# Substitutions in an antibody Fv against glycine cleavage system H protein

Target, glycine cleavage system H protein: MNHPSELKYATTHEWVRIEGDLIVTGISDHAQDALGDLVYVEVPEVGSHMTAGTQAGVVESVKTASDIHAPVSGTVVEVNTALEDDPDFINDEPYGKGWIYKMKPDNIADVDQLLSNTDYEAGL

Starting Fv: VH: QVQLVQSGAEVKKPGASVKVSCKAFGYTFTNYAIHWVRQAPGQGLEWVGWIIPKKGTTRYAQKFQGRVTMTRDTSISTAYMELSRLRSDDTAVYYCARAASKKLLGVAAYWGQGTMVTVSS VL: DIQMTQSPSSVSASVGDRVTIACQASQSVRNYLNWYQQRPGKAPQLLIYKATSLASGVPSRFSGSGSGTDFTLTINSLQPEDFATYYCQQTLDTPFTFGGGTKLEIK

Backbone model:
Amino acid sequence: MNHPSELKYATTHEWVRIEGDLIVTGISDHAQDALGDLVYVEVPEVGSHMTAGTQAGVVESVKTASDIHAPVSGTVVEVNTALEDDPDFINDEPYGKGWIYKMKPDNIADVDQLLSNTDYEAGL
Amino acid sequence: QVQLVQSGAEVKKPGASVKVSCKAFGYTFTNYAIHWVRQAPGQGLEWVGWIIPKKGTTRYAQKFQGRVTMTRDTSISTAYMELSRLRSDDTAVYYCARAASKKLLGVAAYWGQGTMVTVSS
Amino acid sequence: DIQMTQSPSSVSASVGDRVTIACQASQSVRNYLNWYQQRPGKAPQLLIYKATSLASGVPSRFSGSGSGTDFTLTINSLQPEDFATYYCQQTLDTPFTFGGGTKLEIK
């Protein structure tokens, strides 16, 4: 399992990367491995506002469906449209091509309250 | 205009195998999951497994693991379910069903007519 | 595996009646719950998906409610063509298990 130290993590298995005043989010290497082969991703709607911890989307594998939660409160600004045809990018490159959406956080400092990779791994 | 047409009824002896076909019409075959569901006479519905035709990825109910194989031939828009080492309690109507949409993969909206498989000595 | 328990196993009713059918999951399936109708000798037909959404072409006298573990299918103003067997199915985790069915008969 690979959980990069430069990222932050939610207990619900989302990862967060800061890019300027935005964040990029997807699901962790642990989560994609536990789900198995993904076959569908429901991304959030661009322009919608998310409250931290609420459902932002869905990932579906051949064995189960799982909600994707907003790691912090904010507004969706971009979604990864490549996942429509290639949801397995999440399996292959969970931190690269498998990114799911970008948001503008209501408060970027909220990212500091998310888990380090070490704390995330300790709770698995 | 979506239509699934299944192969005809089969009579088999215990220990044999059966392969049921499901030919799809009226849509792009590779875009939608195909479920297989069976129903023993006078009994309820039982999910056997499914196939995602784009890559051929499958998942089976555990009770069928090791005896069922689901495949597809995308060139003729046809899905297959093969069940081996048949027993009398495998006697059932076997249905194929297509997902409602690309995003409603678990929702079986379009059903084939069913294939009766009878296993008797 | 997630077990789905339907009740009652059968019900007798008259045309015009309101009928409810219950479905209970052994653990939360959130809203990943479908309802199917099966007339004798026919393949099942989708009625409700995502617990509450009517499938295309399904009359508005059918409705679904519930989330989590407890779900209900309601038929308002029962019609002669509604005499069939009804199944719930969860689609959260494979195997996508069905309830045991509820047979609806004319009184």
């Amino acid at each position: 399992m690979n959980h990069p130290s430069e990222l932050k993590y939610a207990t619900t298995h989302e990862w967060v990367r800061i890019e300027g005043d935005l964040i990029v989010t997807g699901i962790s290497d642990h989560a994609q491995d536990a789900l198995g082969d993904l076959v569908y991703v429901e991304v959030p709607e661009v322009g919608s506002h998310m409250t931290a911890g609420t459902q932002a989307g869905v990932v579906e594998s051949v064995k189960t469906a799982s909600d994707i939660h907003a790691p912090v409160s904010g507004t969706v600004v971009e979604v990864n449209t490549a996942l429509e045809d290639d949801p397995d990018f999440i399996n292959d490159e969970p931190y690269g091509k498998g990114w799911i959406y970008k948001m503008k956080p209501d408060n970027i400092a909220d990212v500091d309250q998310l888990l380090s990779n070490t704390d995330y791994e300790a709770g698995l | 205009q979506v239509q699934l047409v299944q192969s005809g009824a089969e009579v088999k002896k215990p220990g044999a195998s059966v392969k049921v076909s499901c030919k799809a019409f009226g849509y792009t075959f590779t875009n939608y999951a195909i479920h297989w569901v069976r129903q023993a006479p006078g009994q309820g519905l039982e999910w056997v497994g499914w196939i995602i035709p784009k890559k051929g990825t499958t998942r089976y109910a555990q009770k069928f693991q090791g005896r069922v194989t689901m495949t597809r031939d995308t060139s003729i828009s046809t899905a297959y379910m093969e069940l081996s080492r048949l027993r009398s309690d495998d006697t059932a109507v076997y249905y194929c069903a297509r997902a409602a949409s690309k995003k409603l993969l678990g929702v079986a909206a379009y059903w084939g007519q069913g294939t009766m498989v009878t296993v008797s000595s | 595996d997630i077990q789905m328990t339907q009740s009652p196993s059968s019900v007798s009713a008259s045309v015009g009646d309101r009928v409810t059918i219950a479905c209970q999951a052994s653990q939360s399936v959130r809203n990943y719950l479908n309802w199917y109708q099966q007339r004798p000798g026919k393949a099942p037909q989708l009625l409700i998906y995502k617990a509450t959404s009517l499938a295309s072409g399904v009359p508005s006298r059918f409705s679904g409610s519930g989330s989590g573990t407890d779900f209900t299918l309601t038929i308002n103003s029962l019609q002669p063509e509604d005499f069939a067997t009804y199944y719930c199915q969860q689609t959260l985790d494979t195997p996508f298990t069905f309830g045991g069915g509820t047979k609806l008969e004319i009184k």

The site comprised target V39 and Y40, the stretch from E60 to D67 with its V62–K63 loop, and an acidic patch from E84 to D92. The heavy chain covered V39, Y40 and V62 and extended lysines toward the acids, while the light chain lay along K63 to D67. Numbering is sequential within each chain. All structures and outcomes were computed, and none was tested experimentally.

## Variant 1: light Y32V

With light Y32V, the modelled interface deteriorated sharply relative to the starting design, the first incumbent. The tyrosine had rested against target A65, which valine may be too short to reach. The variant could not be placed reliably on the target, so its contacts were unknown.

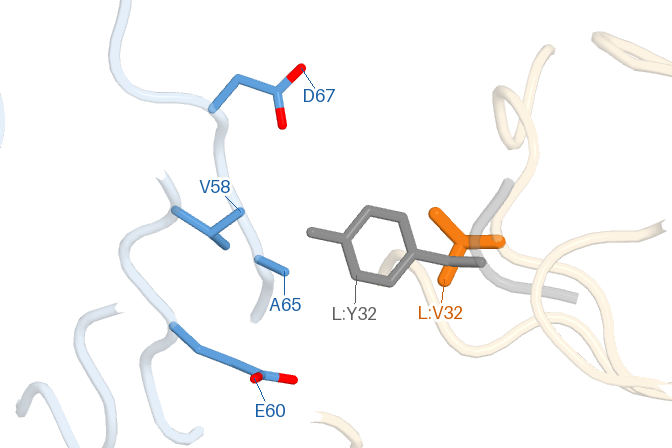
Light Y32V near target E60 and A65, with the old side chain gray, the new one orange and target residues blue. The close-ups each come from a single predicted structure, whose polar contacts are dashed; the discussion ignores those that don't recur across predictions.

## Variant 2: heavy K55G/light D93E

Heavy K55G/light D93E was predicted to be very harmful. Heavy K55 had formed a salt bridge with target D88, and light D93 a hydrogen bond with target T64. Glycine removed a charge and glutamate lengthened a side chain, but no dependable complex emerged, and their effects could not be separated.

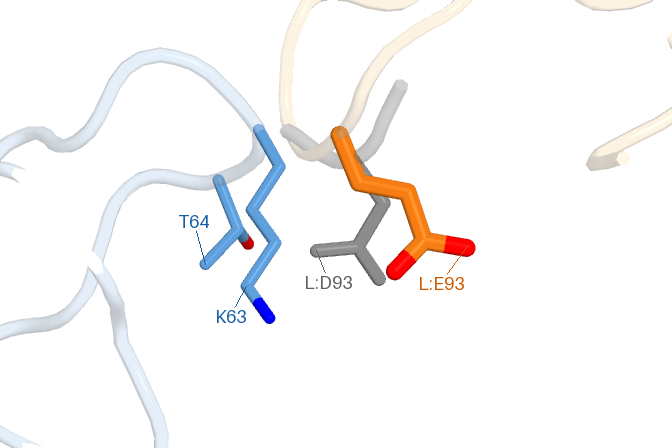
Light D93E beside target K63 and T64.

## Variant 3: light R30G

Light R30G was predicted to be harmless, though it did not displace the incumbent. The salt bridge to target D67 disappeared, and glycine made no lasting contact. This CDR-L1 ion pair probably contributed little, as is common when water competes for the charges.

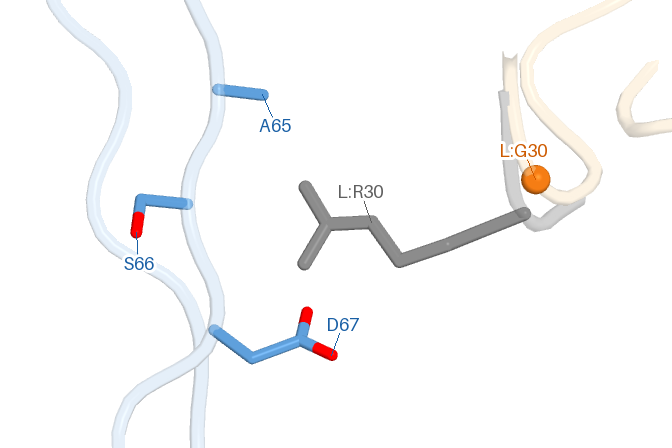
Light R30G near target A65, S66 and D67.

## Variant 4: light T94K

Light T94K underperformed badly in silico. Threonine had lain against target K63 and hydrogen-bonded to its backbone through both main chain and side chain. Lysine gave no reliable binding geometry, perhaps because it removed the hydroxyl and brought another positive charge toward K63.

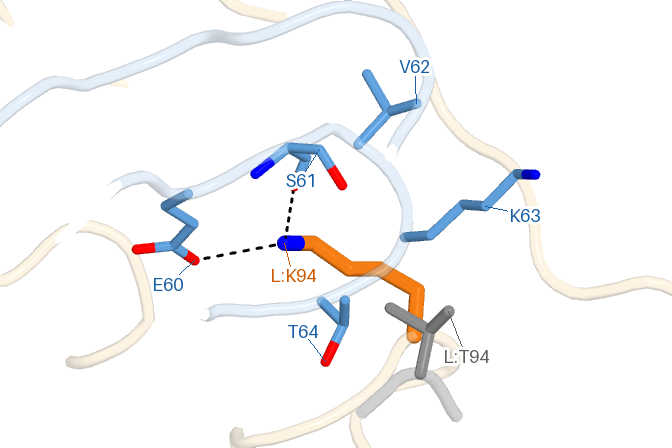
Light T94K beside target residues E60 to T64.

## Variant 5: heavy W50S/light T94V

The modelled interface deteriorated with heavy W50S/light T94V. Serine lost the tryptophan's packing and hydrogen bond at target V62. Valine preserved the packing and main-chain bond at target K63 but lacked threonine's hydroxyl bond. Either loss could have mattered, and new salt bridges from heavy K54 and K55 to target D85 and D86 did not compensate.

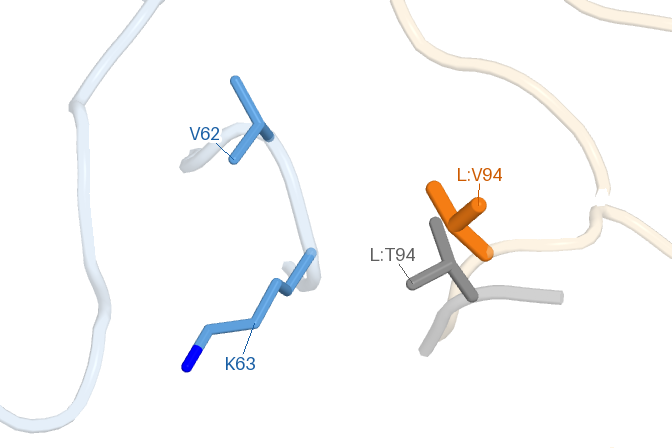
Light T94V beside target V62 and K63.

## Variant 6: light R30L/L92V

Light R30L/L92V was predicted to be harmful. Leucine at 30 only grazed target D67, while valine at 92 kept the backbone bonds to target T64 and A65 but no longer packed against A65. Heavy-chain contacts with target Y40 and D85 also lapsed. Since removing light R30 had been tolerated, the shorter side chain at 92 was the likelier cause, though it was not tested alone.

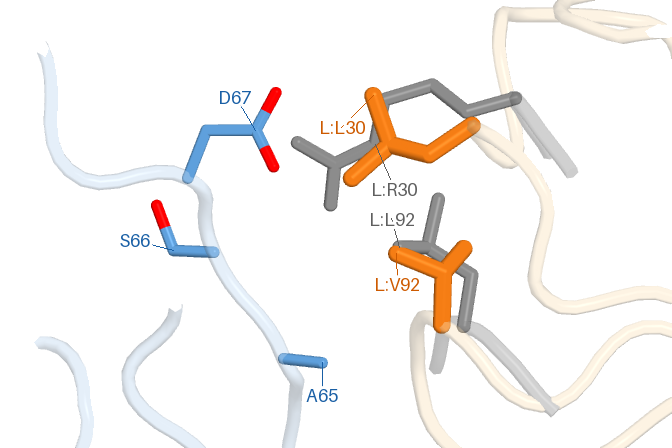
Light R30L/L92V near target A65, S66 and D67.

## Variant 7: heavy I52N/L105N

Heavy I52N/L105N greatly outperformed the starting design in silico and became the incumbent. Both positions still touched target V39. Heavy N52 added a hydrogen bond to target D37, and N105 in CDR-H3 exchanged leucine's contacts with target Y40 and E60 for a hydrogen bond to the V39 backbone. Heavy K54 also gained salt bridges to target D86 and D88. Satisfying polar groups plausibly helped, but this pair alone could not show which asparagine mattered.

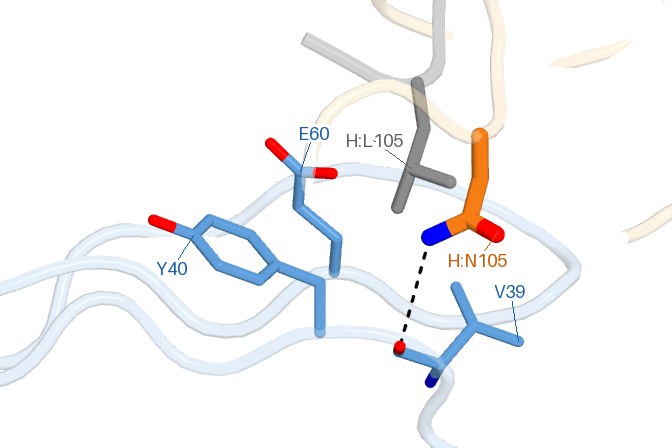
Heavy L105N among target V39, Y40 and E60.

## Variant 8: heavy K55R/light T94D

Heavy K55R/light T94D made the modelled interface deteriorate severely. In the incumbent, heavy K55 had paired with target D37 and D92, and light T94 had held the target K63 backbone. No trustworthy arrangement was found for the variant. Arginine's bulk or the loss of threonine's hydroxyl could have been responsible, despite charges that appeared complementary.

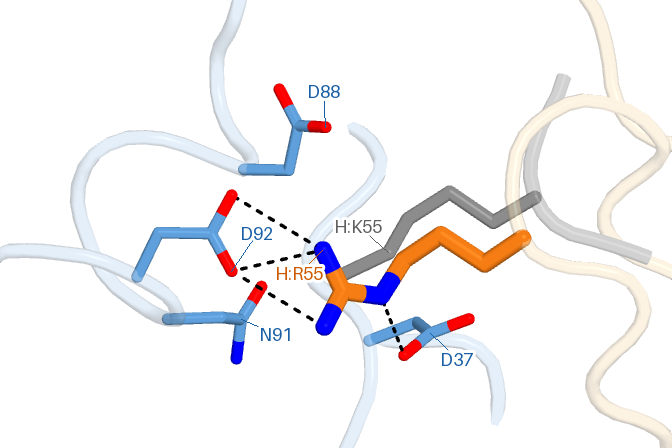
Heavy K55R near target D37, D88 and D92.

## Variant 9: heavy G106R

Heavy G106R left the modelled interface about as good as before and was not retained. Where glycine had made no persistent contact, arginine hydrogen-bonded to the target S61 backbone and leaned on T64. The cost of ordering a long, flexible side chain may have cancelled those gains.

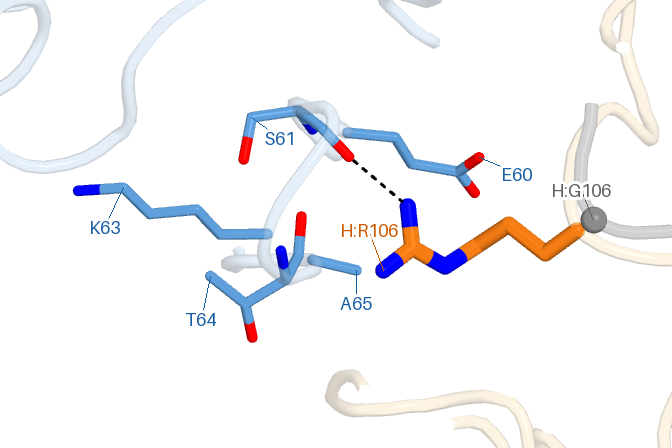
Heavy G106R near target S61 and T64.

## Variant 10: light D93E

On its own, light D93E was predicted to be strongly harmful. Aspartate's hydrogen bond to target T64 gave way to marginal contact with K63 and T64. Because the charge was unchanged, the extra methylene probably carried the carboxylate out of bonding position.

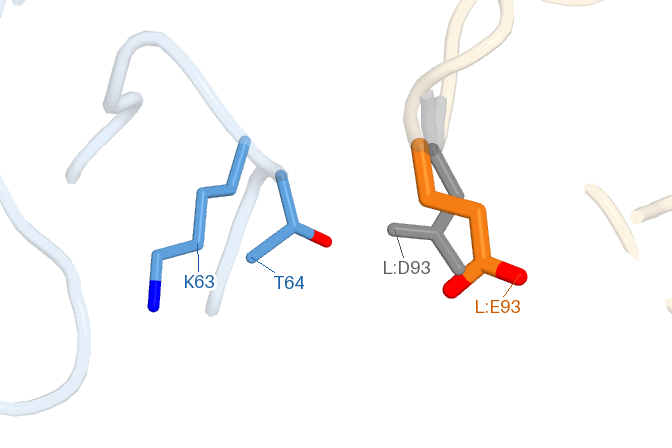
Light D93E next to target K63 and T64.

## Variant 11: light D93Y

Light D93Y underperformed the incumbent by a wide margin in silico. Tyrosine lay against target T64 without reproducing the hydrogen bond. Together with the glutamate result, this suggested that the position needed a short, precisely placed acceptor.

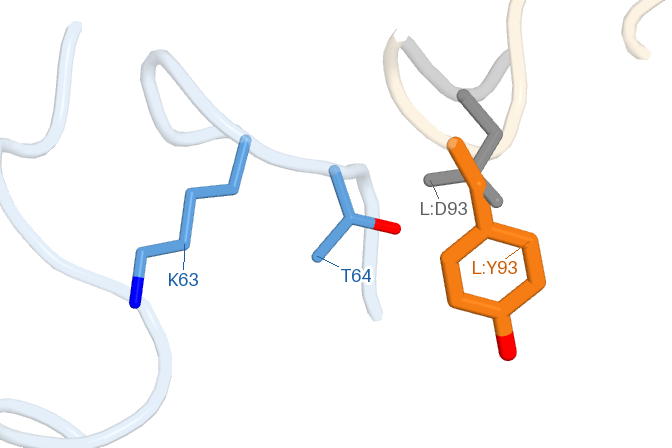
Light D93Y next to target K63 and T64.

## Variant 12: heavy W50R/K54N

The modelled interface deteriorated greatly with heavy W50R/K54N. The substitutions removed the indole that had covered target V62 and bonded to its backbone, along with the charge that had paired with target D86 and D88. Either might explain the result, and the complex was too uncertain to reveal new contacts.

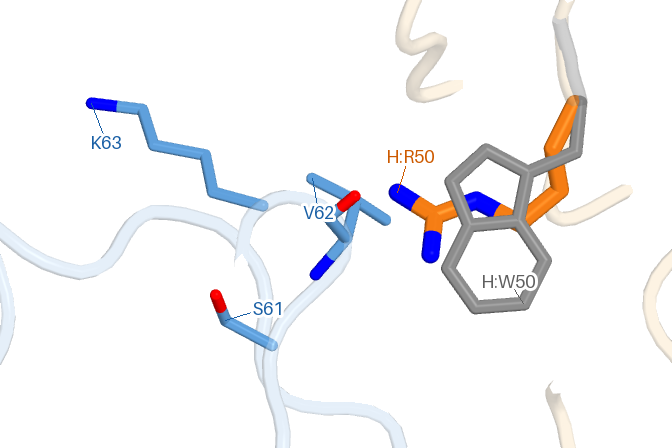
Heavy W50R, laid onto the earlier design's pose, near target S61, V62 and K63.

## Variant 13: heavy N52M/light R30I

Heavy N52M/light R30I was predicted to be harmless, and the incumbent stayed. Methionine gave up the hydrogen bond to target D37 but touched V62 as well as V39. Isoleucine lost the salt bridge to target D67, and heavy K54 lost its bridge to D88. Added nonpolar contact may have balanced these losses.

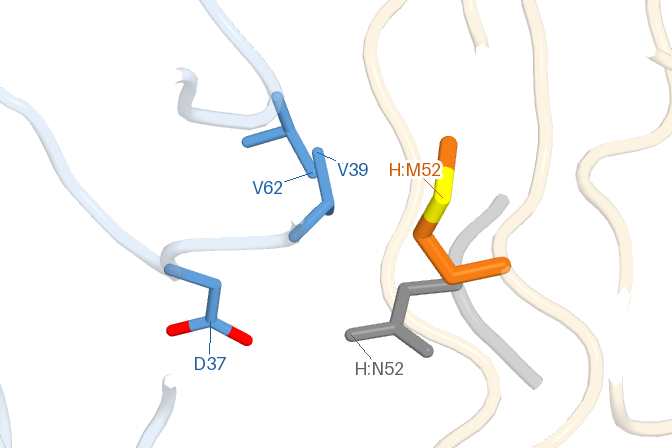
Heavy N52M among target D37, V39 and V62.

## Variant 14: heavy N52I

The modelled interface improved with the reversion heavy N52I, which became the incumbent. Isoleucine dropped the hydrogen bond to target D37 and spanned V39 and V62, while heavy T57 regained contact with V62. A hydrophobic side chain apparently suited the space between the two valines better, which pointed to heavy L105N as the source of the gain in variant 7.

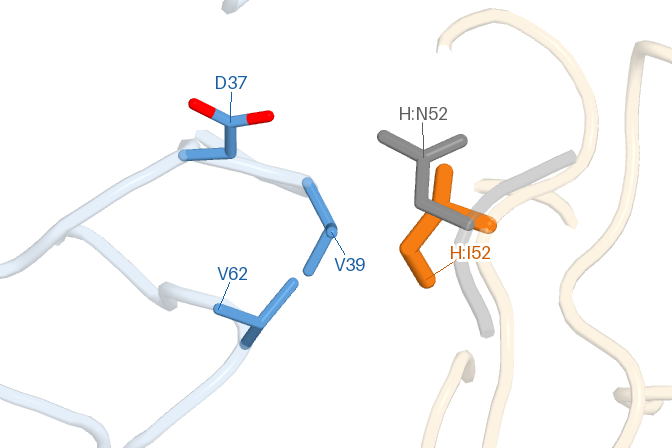
Heavy N52I among target D37, V39 and V62.

## Variant 15: heavy I52W/R59W

Heavy I52W/R59W underperformed heavily in silico. The tryptophans kept the existing contacts with target V39, V62 and K63, and the like-charge pairing of heavy R59 with K63 was gone. Heavy N105 gained a hydrogen bond to target E60, but heavy K54 lost its salt bridges to D86 and D88. The larger rings may have shifted CDR-H2 against the acidic patch, though neither was tested separately.

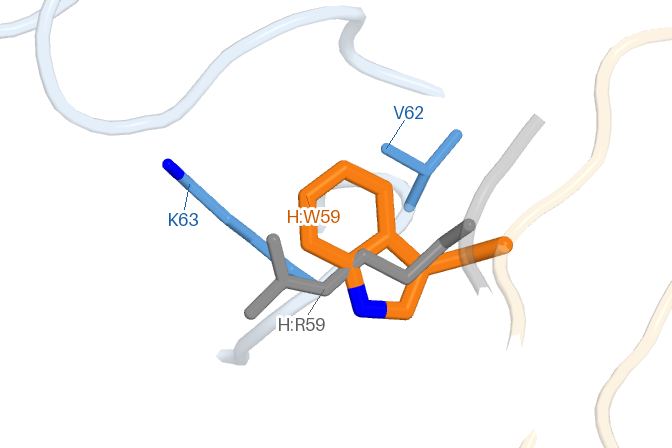
Heavy R59W beside target V62 and K63.

## Variant 16: heavy T57I

Heavy T57I was predicted to be harmful. Isoleucine still touched target D37 and V62 but could not supply threonine's hydrogen bond to D37, probably leaving that carboxylate less well satisfied. The heavy K54 bridge to target D88 and the packing of light Y32 against target E60 also disappeared.

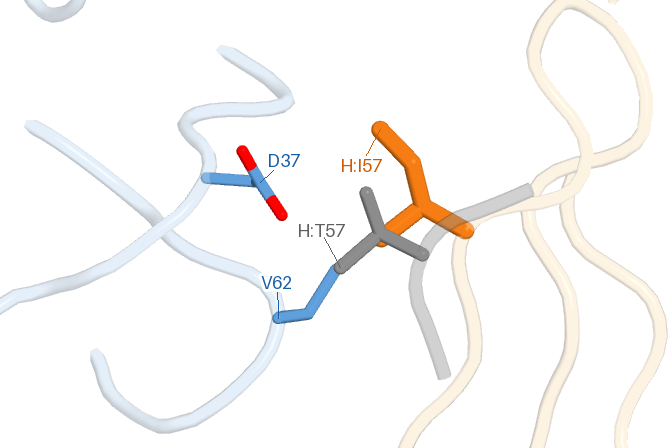
Heavy T57I beside target D37 and V62.

## Final design

The best design was variant 14: VH: QVQLVQSGAEVKKPGASVKVSCKAFGYTFTNYAIHWVRQAPGQGLEWVGWIIPKKGTTRYAQKFQGRVTMTRDTSISTAYMELSRLRSDDTAVYYCARAASKKLNGVAAYWGQGTMVTVSS VL: DIQMTQSPSSVSASVGDRVTIACQASQSVRNYLNWYQQRPGKAPQLLIYKATSLASGVPSRFSGSGSGTDFTLTINSLQPEDFATYYCQQTLDTPFTFGGGTKLEIK

It differed from the start only by heavy L105N, yet greatly outperformed it in silico, with a confidently predicted interface.

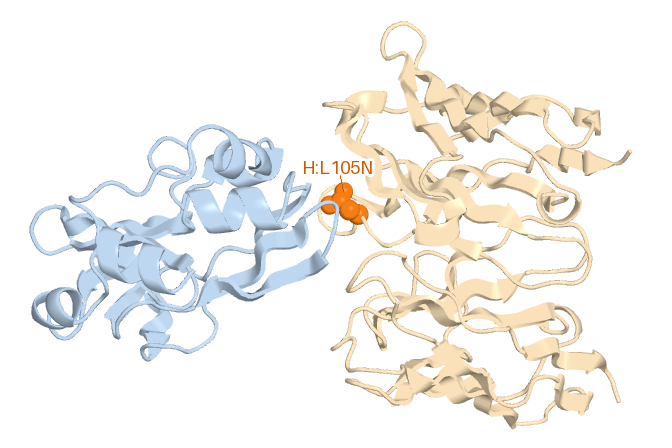
The final complex, with the target pale blue, the binder pale orange and the heavy L105N side chain as orange spheres.

## What the predictions favored

On the heavy chain, the predictions favored asparagine at 105 to bond with the target V39 backbone, isoleucine at 52 between target V39 and V62, and threonine at 57 to bond with target D37. The best design also kept heavy W50 on target V62 and heavy K54 and K55 against the acidic patch, although these were only changed in pairs.

On the light chain, they favored tyrosine at 32 over target E60 and A65, aspartate at 93 for target T64, and threonine at 94 for the target K63 backbone, with weaker evidence for leucine at 92. Light 30 and heavy 106 tolerated change without benefit.

The predictions argued against longer side chains at light 93, lysine at light 94, valine at light 32, losing the hydroxyl at heavy 57, and paired tryptophans at heavy 52 and 59. Overall, they favored short, well-placed hydrogen-bonding groups around a compact hydrophobic contact with target V39 and V62.